The target is the Rho-binding antiterminator from Crenobacter: MAGENMARPLCCKNPVFQESTMSSTYRPVACDYYSELELTCLSRKRCAIHYHDDAGREFETLARITDLVTRDAQEFAVLDDGGEIRLDRLISVDGKRRADYGEE

The starting binder is an antibody Fv: VH: QVQLVQSGAEVKKPGASVKVSCKASGYTSTDYLIHWVRQAPGQGLEWMGTIETEGDYLNYAQKFQGRVSMTRDTSTSTVYMELSSLRYEDTAVYYCARHDLPKGGFGHATLLTPLTYWGQGTLVTVSS VL: QSVLTQPASVSGSPGQSITISCTGTSSVVGYFNYVSWYQQHPGKAPKLMIYEVSKRASGVSSRFSGSKSGNTASLTISGLQAEDEADYYCFSRGSGNGYVFGGGTKLTVL

A model of the two together, with the target as the first chain:
Amino acid sequence: MAGENMARPLCCKNPVFQESTMSSTYRPVACDYYSELELTCLSRKRCAIHYHDDAGREFETLARITDLVTRDAQEFAVLDDGGEIRLDRLISVDGKRRADYGEE
Amino acid sequence: QVQLVQSGAEVKKPGASVKVSCKASGYTSTDYLIHWVRQAPGQGLEWMGTIETEGDYLNYAQKFQGRVSMTRDTSTSTVYMELSSLRYEDTAVYYCARHDLPKGGFGHATLLTPLTYWGQGTLVTVSS
Amino acid sequence: QSVLTQPASVSGSPGQSITISCTGTSSVVGYFNYVSWYQQHPGKAPKLMIYEVSKRASGVSSRFSGSKSGNTASLTISGLQAEDEADYYCFSRGSGNGYVFGGGTKLTVL
């Protein structure tokens, strides 16, 4: 890896993220789920992405994950249709449910 | 008007394969999903799988994984469903149905829209 | 058996209202804001009646309405007419990356 930036903070080994005191507190997703998202991003697979908003309304879209980015101590999936989804709002990606991960 | 016109009825023997076509006509967007849905005599509707017409999304129902193949020819606006190793219980009417991909929340294409347009159905009879 | 359960049949007299239920397992609850309903007359392709729980498809009579509560979606037909005699299916996205129809309900108008 070249350059000054890291690909992802080490969330399983003292991640740099901390809870926000604002209404949209972010809790990092499990490392094994993040790895699944990395594989999906690398494959460029156009897949079903099931997620919710802050009000709990659920959506499911067809898209490719083109990047995983970190901003403001939060992590986002960047989609090929221009959208971004904060990772803790993901319910499933390509049928892989976030709730099934993180048994560490 | 959008129409989905399917190929004609087929009679096949057990162990054979069948390939059903579904051609879209009329004014259409270039990218949408086609679902394949079958209905055995006197039975309900059964979802078999989904193919995207322009992108590479493809999803088979688990029950049919390994026996079903869905393909497309974008130059003719036609999708195909092939079912192999046919059995008597595969006797059914096979429908194609169109699932439009409008933008939903946050401007994303949605997988949650309904099946708005249906083909006329193709009867496949499996008989010895 | 389907993850979406519908009664096998319902009946009503002309002019009455009837309701057809569609109950999903907990695995489809999040998708139940997007339930759609299809009418099928014998020998015909299904026709979209209701989508997103309660929105009528183009050209569908206001006699058809939809609702949901928890894991149960409902299709209500008011002012029942002979032409409403058909099979009715609910449809939803399901967990595991698939789609599912309810088992269907035969509506008889007596």
């Amino acid at each position: 890896m070249a350059g000054e930036n890291m690909a992802r903070p080490l969330c399983c080994k003292n991640p740099v993220f901390q809870e926000s005191t604002m209404s949209s507190t972010y809790r990092p997703v499990a490392c094994d789920y993040y790895s699944e998202l990395e594989l999906t991003c690398l494959s460029r697979k156009r897949c079903a992405i099931h997620y919710h908003d802050d009000a709990g309304r659920e959506f499911e879209t067809l898209a490719r994950i083109t990047d995983l980015v970190t901003r403001d101590a939060q992590e986002f999936a960047v989609l090929d249709d221009g959208g971004e989804i904060r990772l803790d709002r993901l319910i499933s990606v390509d049928g892989k449910r976030r709730a099934d991960y993180g048994e560490e | 008007q959008v129409q989905l016109v399917q190929s004609g009825a087929e009679v096949k023997k057990p162990g054979a394969s069948v390939k059903v076509s579904c051609k879209a006509s009329g004014y259409t967007s270039t990218d949408y999903l086609i679902h394949w849905v079958r209905q055995a005599p006197g039975q309900g509707l059964e979802w078999m799988g989904t193919i995207e017409t322009e992108g590479d999304y493809l999803n088979y129902a688990q029950k049919f994984q390994g026996r079903v193949s869905m393909t497309r020819d974008t130059s003719t606006s036609t999708v195909y469903m092939e079912l192999s190793s046919l059995r008597y219980e595969d006797t059914a009417v096979y429908y194609c149905a169109r699932h439009d991909l409008p933008k939903g929340g946050f401007g994303h294409a949605t997988l949650l829209t309904p099946l708005t347009y249906w083909g006329q159905g193709t009867l496949v009879t499996v008989s010895s | 058996q389907s993850v979406l359960t519908q009664p096998a049949s319902v009946s009503g007299s002309p002019g009455q209202s009837i309701t057809i239920s569609c109950t999903g397992t907990s695995s489809v609850v999040g998708y139940f804001n997007y339930v759609s309903w299809y009418q099928q007359h014998p020998g015909k392709a299904p026709k979209l009646m209701i989508y997103e729980v309660s929105k009528r498809a183009s050209g569908v009579s206001s006699r058809f309405s939809g609702s949901k509560s928890g894991n149960t979606a409902s299709l209500t037909i008011s002012g029942l007419q002979a032409e409403d005699e058909a099979d009715y299916y609910c449809f939803s996205r399901g967990s595991g990356n698939g789609y599912v129809f309810g088992g269907g309900t035969k509506l008889t108008v007596l």

Numbering is sequential along each chain. Antibody residues are marked heavy or light, and unmarked residues belong to the target. The site centers on strands carrying Cys47, Ala48, His50, Glu60 and Leu62, with Arg46 and Arg64 in nearby loops. Heavy CDR-H3 lies along Glu60 to Leu62, acidic heavy residues pair with the arginines, and the light chain meets His50 and Glu60. All structures and effects on binding come from a model's assessment of the interface, not from measurement.

What happens with heavy L33S + light Y31W? Heavy Leu33, in CDR-H1, grazes Leu62, while light Tyr31, in CDR-L1, packs against and hydrogen-bonds to His50 and Glu60.

Prediction: The pair is computed to be strongly unfavorable, and the model cannot place the antibody reliably. Tryptophan is bulkier than tyrosine and lacks its hydroxyl, but either replacement could be responsible.

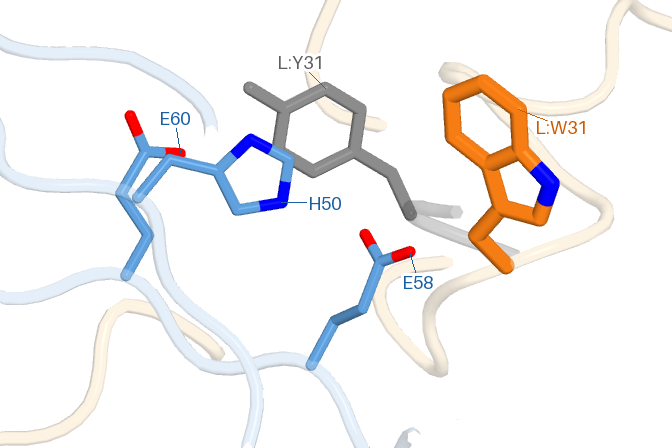
Light Y31W overlaid on the earlier pose near His50, Glu58 and Glu60, with the old side chain gray, the new one orange and target residues blue. These views use one predicted model apiece and draw its polar contacts as dashes; the description keeps to bonds found in a majority of the models.

How does light R93Y fare? This CDR-L3 arginine rests against Glu60 and forms a salt bridge with it.

Prediction: The replacement is computed to be highly unfavorable, leaving no dependable pose. This arrangement probably relies on the charge pair, which a neutral tyrosine cannot supply.

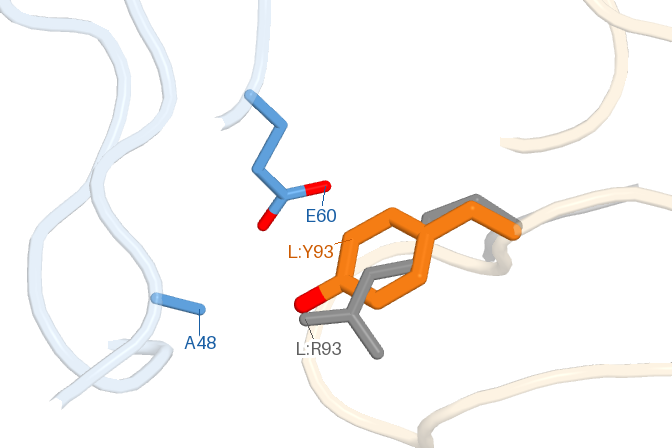
Light R93Y overlaid on the earlier pose near Ala48 and Glu60.

What does heavy L112T do? The leucine, in CDR-H3, lies against Phe59 and Glu60.

Prediction: The effect is computed to be about neutral, and the starting design stays. The shorter threonine makes no lasting contact, and heavy Ala109 and light Tyr31 lose hydrogen bonds to Thr61 and Glu60, respectively. New packing of heavy Phe106 on Ile85 may compensate.

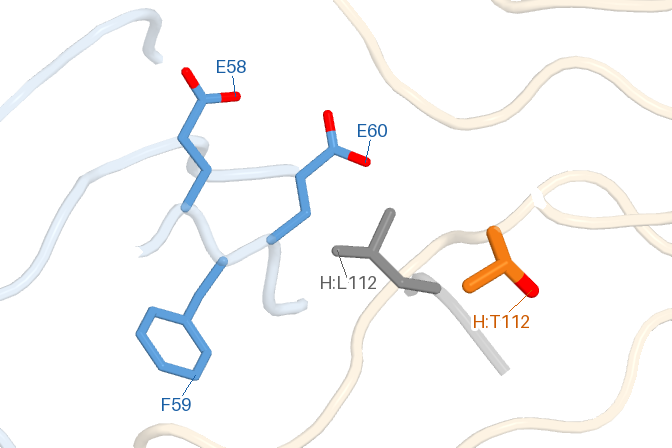
Heavy L112T beside Glu58, Phe59 and Glu60.

What about heavy Y57F + light Y31V? Heavy Tyr57, in CDR-H2, covers Cys47 and Leu62, and light Tyr31 engages His50 and Glu60.

Prediction: Together they are computed to be strongly unfavorable. Heavy Phe57 still packs, now on Ala48 and Leu62, but light Val31 only brushes Glu58, and heavy Leu112 leaves Phe59 and Glu60. Losing the light tyrosine's ring and hydrogen bonds is a plausible cause, though this design does not isolate it.

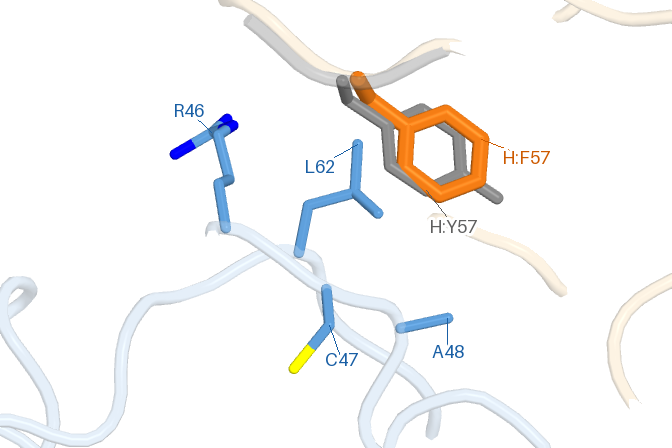
Heavy Y57F beside Arg46, Cys47, Ala48 and Leu62.

Where does heavy G55V lead? This CDR-H2 glycine makes only glancing contact with Arg46.

Prediction: Valine is computed to be very unfavorable, and no reliable pose emerges. Glycine allows backbone angles and close approaches that other residues resist, so a side chain may disturb the loop facing the target's arginines.

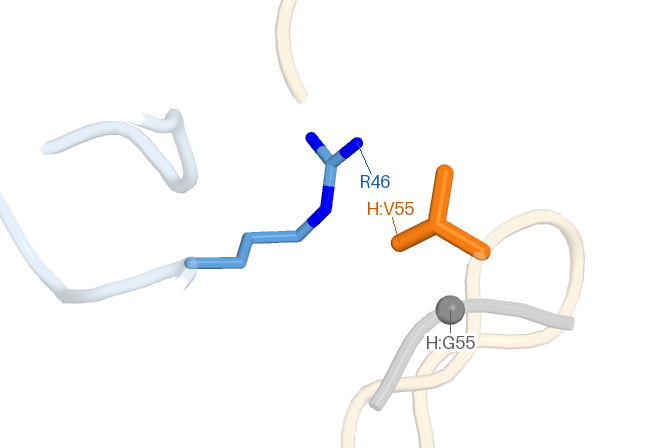
Heavy G55V beside Arg46.

What follows from heavy D56S + L101V? Heavy Asp56, in CDR-H2, forms a salt bridge with Arg64, and heavy Leu101, in CDR-H3, packs against Leu62.

Prediction: This design is computed to be unfavorable. The serine hydrogen-bonds to Arg64 without balancing its charge, the valine falls short of the target, and CDR-H3 loses backbone hydrogen bonds at Glu60 and Thr61. Both replacements may contribute.

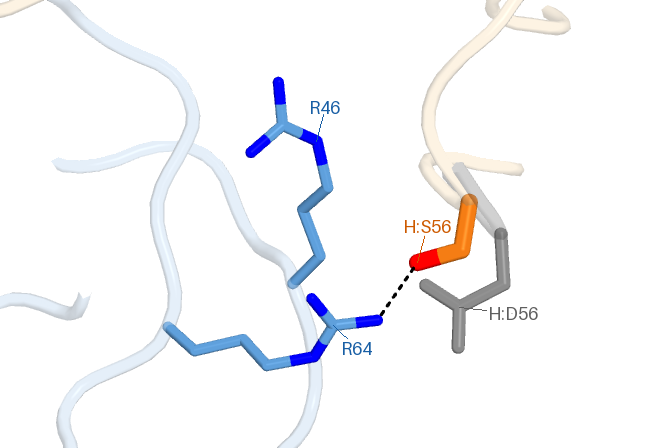
Heavy D56S beside Arg46 and Arg64.

How does light Y31S compare? It removes the ring lying on His50 and Glu60 but retains a hydroxyl.

Prediction: The change is computed to be unfavorable. The pose shifts and the serine merely skims Glu58. A hydroxyl so close to the backbone apparently cannot substitute for tyrosine's reach and packing surface.

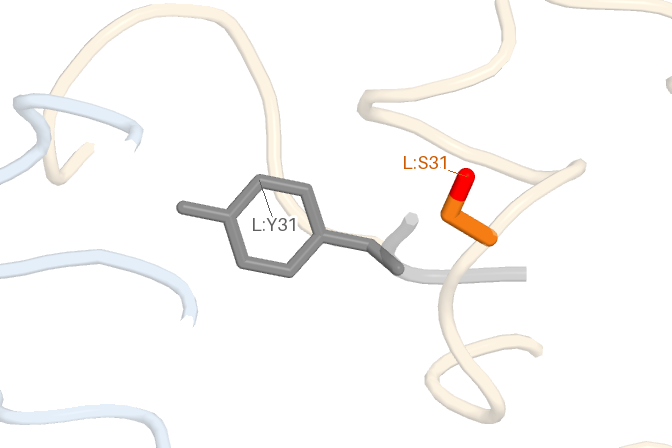
Light Y31S, with the old binder overlaid on the new pose and no target residue near enough to draw.

What comes of heavy G107Y? This CDR-H3 glycine has no persistent contact with the target.

Prediction: It is computed to make little difference, so the starting design remains the best design so far. The tyrosine just reaches Thr61 and Asp81, while the pose shifts and heavy His108 loses its hold on those same residues. The ring seems tolerated but finds little to pack against.

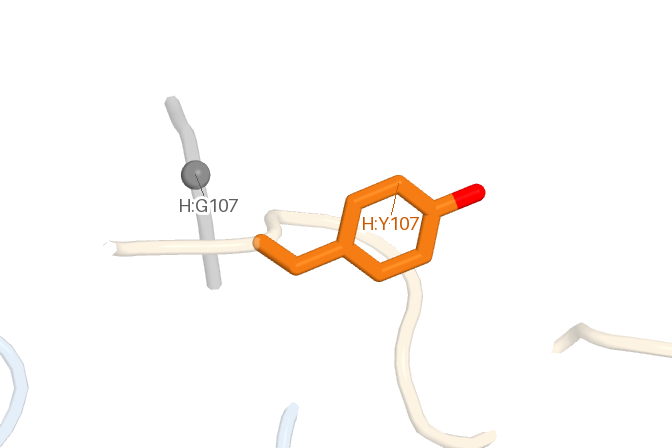
Heavy G107Y, with no target residue near enough to draw.

What does light F32Y bring? This CDR-L1 phenylalanine makes no consistent contact, and the replacement adds only a hydroxyl.

Prediction: The replacement is computed to be favorable and is carried forward. In a shifted pose, light Tyr32 packs against His50, Ile91, Ser92 and Arg97 and hydrogen-bonds to Ser92. Light Tyr31 now bonds to the backbone of Ile91, while heavy His108 lets go of Thr61 and Asp81. The new hydroxyl probably anchors the ring on this partly polar patch, drawing CDR-L1 with it.

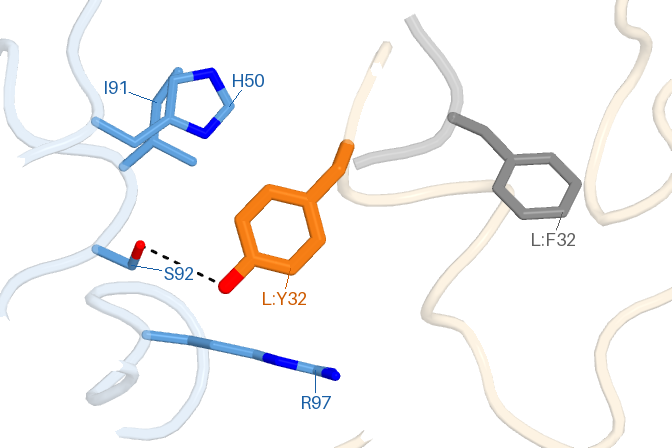
Light F32Y beside His50, Ile91, Ser92 and Arg97, with the old binder overlaid on the new pose.

How does light Y31N + N97T turn out? Light Tyr31 now packs on Ile91, Arg97 and Ala99 and hydrogen-bonds to the backbone of Ile91, Arg98 and Ala99. Light Asn97, in CDR-L3, packs against and bonds to Asp94 and Gly95.

Prediction: Against the best design so far, the pair is computed to be strongly unfavorable. The pose moves, light Asn31 bonds to Glu58 instead, and light Thr97 keeps only packing on Gly95. Both replacements loosen the hold on the stretch from Ile91 to Ala99, which likely explains the decline.

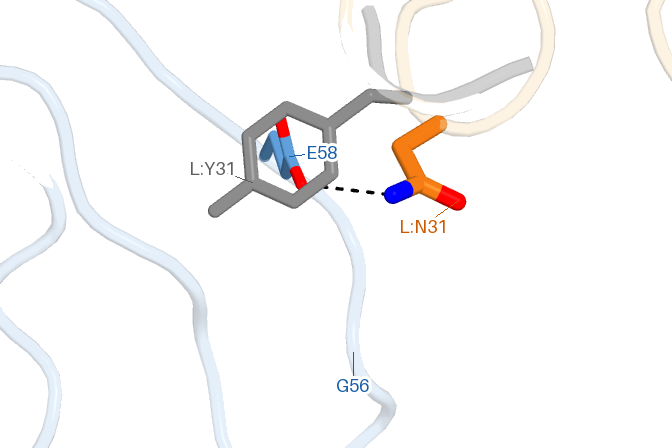
Light Y31N beside Gly56 and Glu58, with the old binder overlaid on the new pose.

What happens when heavy L111E puts a charge in CDR-H3? In the current pose, the leucine packs against Phe59.

Prediction: Glutamate is computed to be favorable, and it joins light F32Y in the best design so far. It makes no sustained contact itself, although heavy Glu52 gains packing on Leu62 and heavy Tyr57 on Ala48. The benefit may be indirect, and the contacts do not clearly explain it.

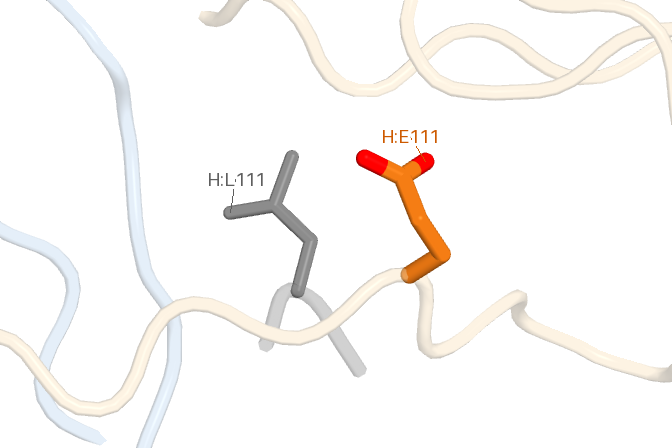
Heavy L111E, with the old binder overlaid on the new pose and no target residue near enough to draw.

What about heavy G55M + light Y32G? Heavy Gly55 grazes Arg46, while light Tyr32 sits against His50, Ile91, Ser92 and Arg97.

Prediction: The combination is computed to be highly unfavorable. The antibody takes a different pose, with heavy Met55 brushing Arg64 and light Gly32 bonding backbone to backbone with Glu84. Losing the ring and crowding CDR-H2 could each do harm.

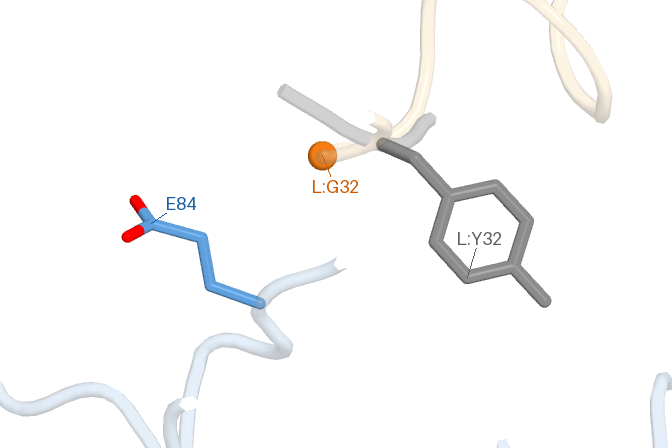
Light Y32G beside Glu84, with the old binder overlaid on the new pose.

How does light Y31Q fare? The tyrosine packs on Ile91, Arg97 and Ala99 and bonds to the target's backbone there.

Prediction: This single replacement is computed to be strongly unfavorable. Glutamine makes only faint contact with Glu58, Arg97 and Ala99. Although it can form hydrogen bonds, it probably lacks the rigid, flat surface needed to settle here.

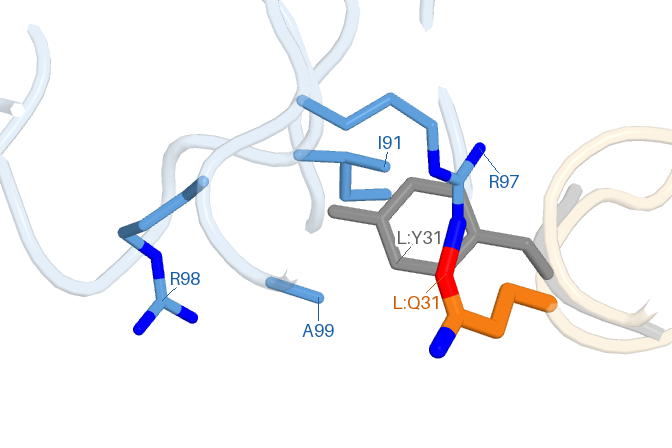
Light Y31Q beside Ile91, Arg97, Arg98 and Ala99.

What results from heavy F106G + light R93Y? Heavy Phe106, in CDR-H3, has no regular contact at this stage, and light Arg93 packs on His50.

Prediction: The pair is computed to be favorable, and both replacements are kept. Heavy Gly106 stays clear of the target. Light Tyr93 retains the His50 packing and hydrogen-bonds to the backbone of Gly95, while light Asn97 loses its bonds to the backbone of Asp94 and Gly95. Why does R93Y behave differently than in the starting design? The arginine no longer pairs with Glu60, so replacing it probably costs less, though the gain cannot be assigned to either replacement alone.

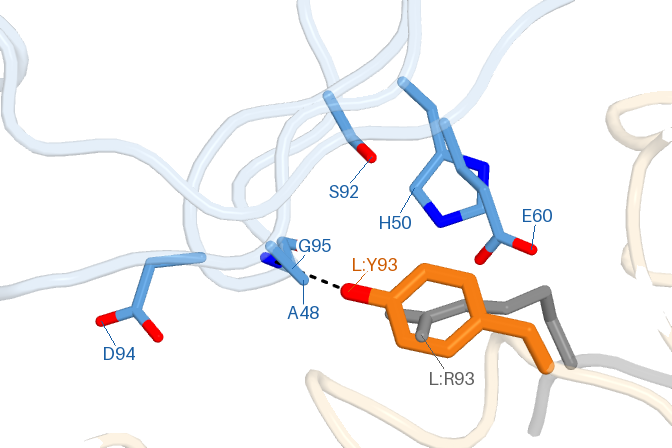
Light R93Y beside Ala48, His50, Glu60, Ser92, Asp94 and Gly95.

Where does heavy D56Q + Y57L lead? Heavy Asp56 pairs with Arg64, and heavy Tyr57 spreads over Arg46, Cys47, Ala48 and Leu62.

Prediction: This design is computed to be very unfavorable, with no trustworthy pose. Removing a charge and a broad ring together probably undermines the grip of CDR-H2.

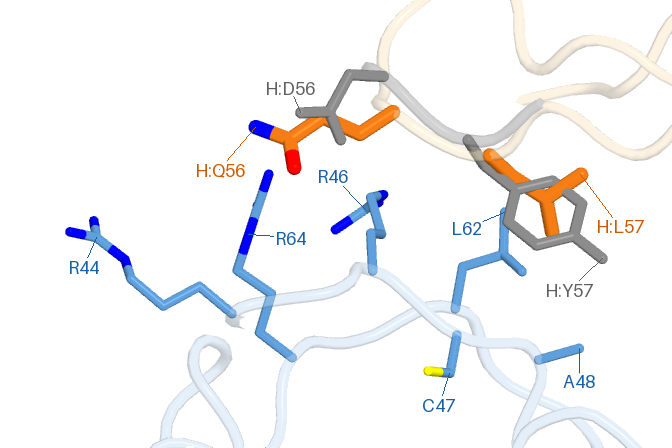
Heavy D56Q + Y57L overlaid on the earlier pose near Arg46, Cys47, Ala48, Leu62 and Arg64.

What does light Y31G + G96R do? Light Tyr31 holds Ile91 and Arg97 to Ala99, while light Gly96, in CDR-L3, just meets Gly95.

Prediction: These replacements are computed to be strongly unfavorable. Light Gly31 offers only a backbone hydrogen bond to Arg97, the new arginine finds no stable partner, and light Tyr34 loses Glu60. The missing ring is a likely contributor, given the other results at that position.

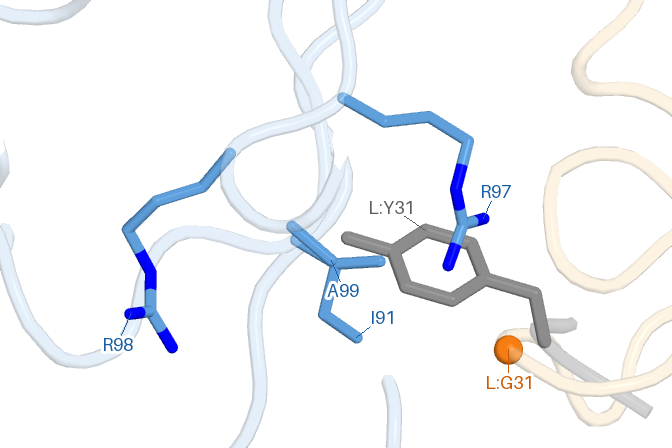
Light Y31G beside Ile91, Arg97, Arg98 and Ala99.

The best design overall carries heavy F106G + L111E and light F32Y + R93Y. It is computed to be far more favorable than the start, with a confidently modelled interface.

Its sequence is: VH: QVQLVQSGAEVKKPGASVKVSCKASGYTSTDYLIHWVRQAPGQGLEWMGTIETEGDYLNYAQKFQGRVSMTRDTSTSTVYMELSSLRYEDTAVYYCARHDLPKGGGGHATELTPLTYWGQGTLVTVSS VL: QSVLTQPASVSGSPGQSITISCTGTSSVVGYYNYVSWYQQHPGKAPKLMIYEVSKRASGVSSRFSGSKSGNTASLTISGLQAEDEADYYCFSYGSGNGYVFGGGTKLTVL

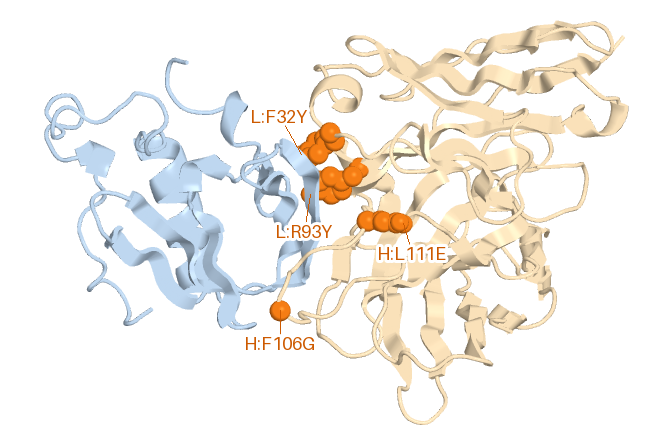
The final complex, with the target pale blue, the binder pale orange and the side chains that differ from the start shown as orange spheres.

So what does this target want from a binder? The predictions favor tyrosines at light positions 31 and 32, whose rings cover His50, Ile91, Arg97 and Ala99 while their hydroxyls can bond to Ser92 and exposed backbone. Light Tyr93 suits His50 and Gly95 in the final setting, alongside heavy Gly106, and light Tyr34 and Asn97 supply hydrogen bonds to Glu60 and Asp94. On the heavy side, the favored design has acidic Glu52 and Asp56 facing Arg46 and Arg64, with Tyr57, Leu33 and Leu101 packed around the target's Leu62, although these positions were never changed singly. Heavy Glu111 is favored without touching the target.

The predictions argue against replacing light Tyr31 with smaller or more flexible residues, adding bulk at heavy Gly55, or removing a salt bridge that the current pose still uses.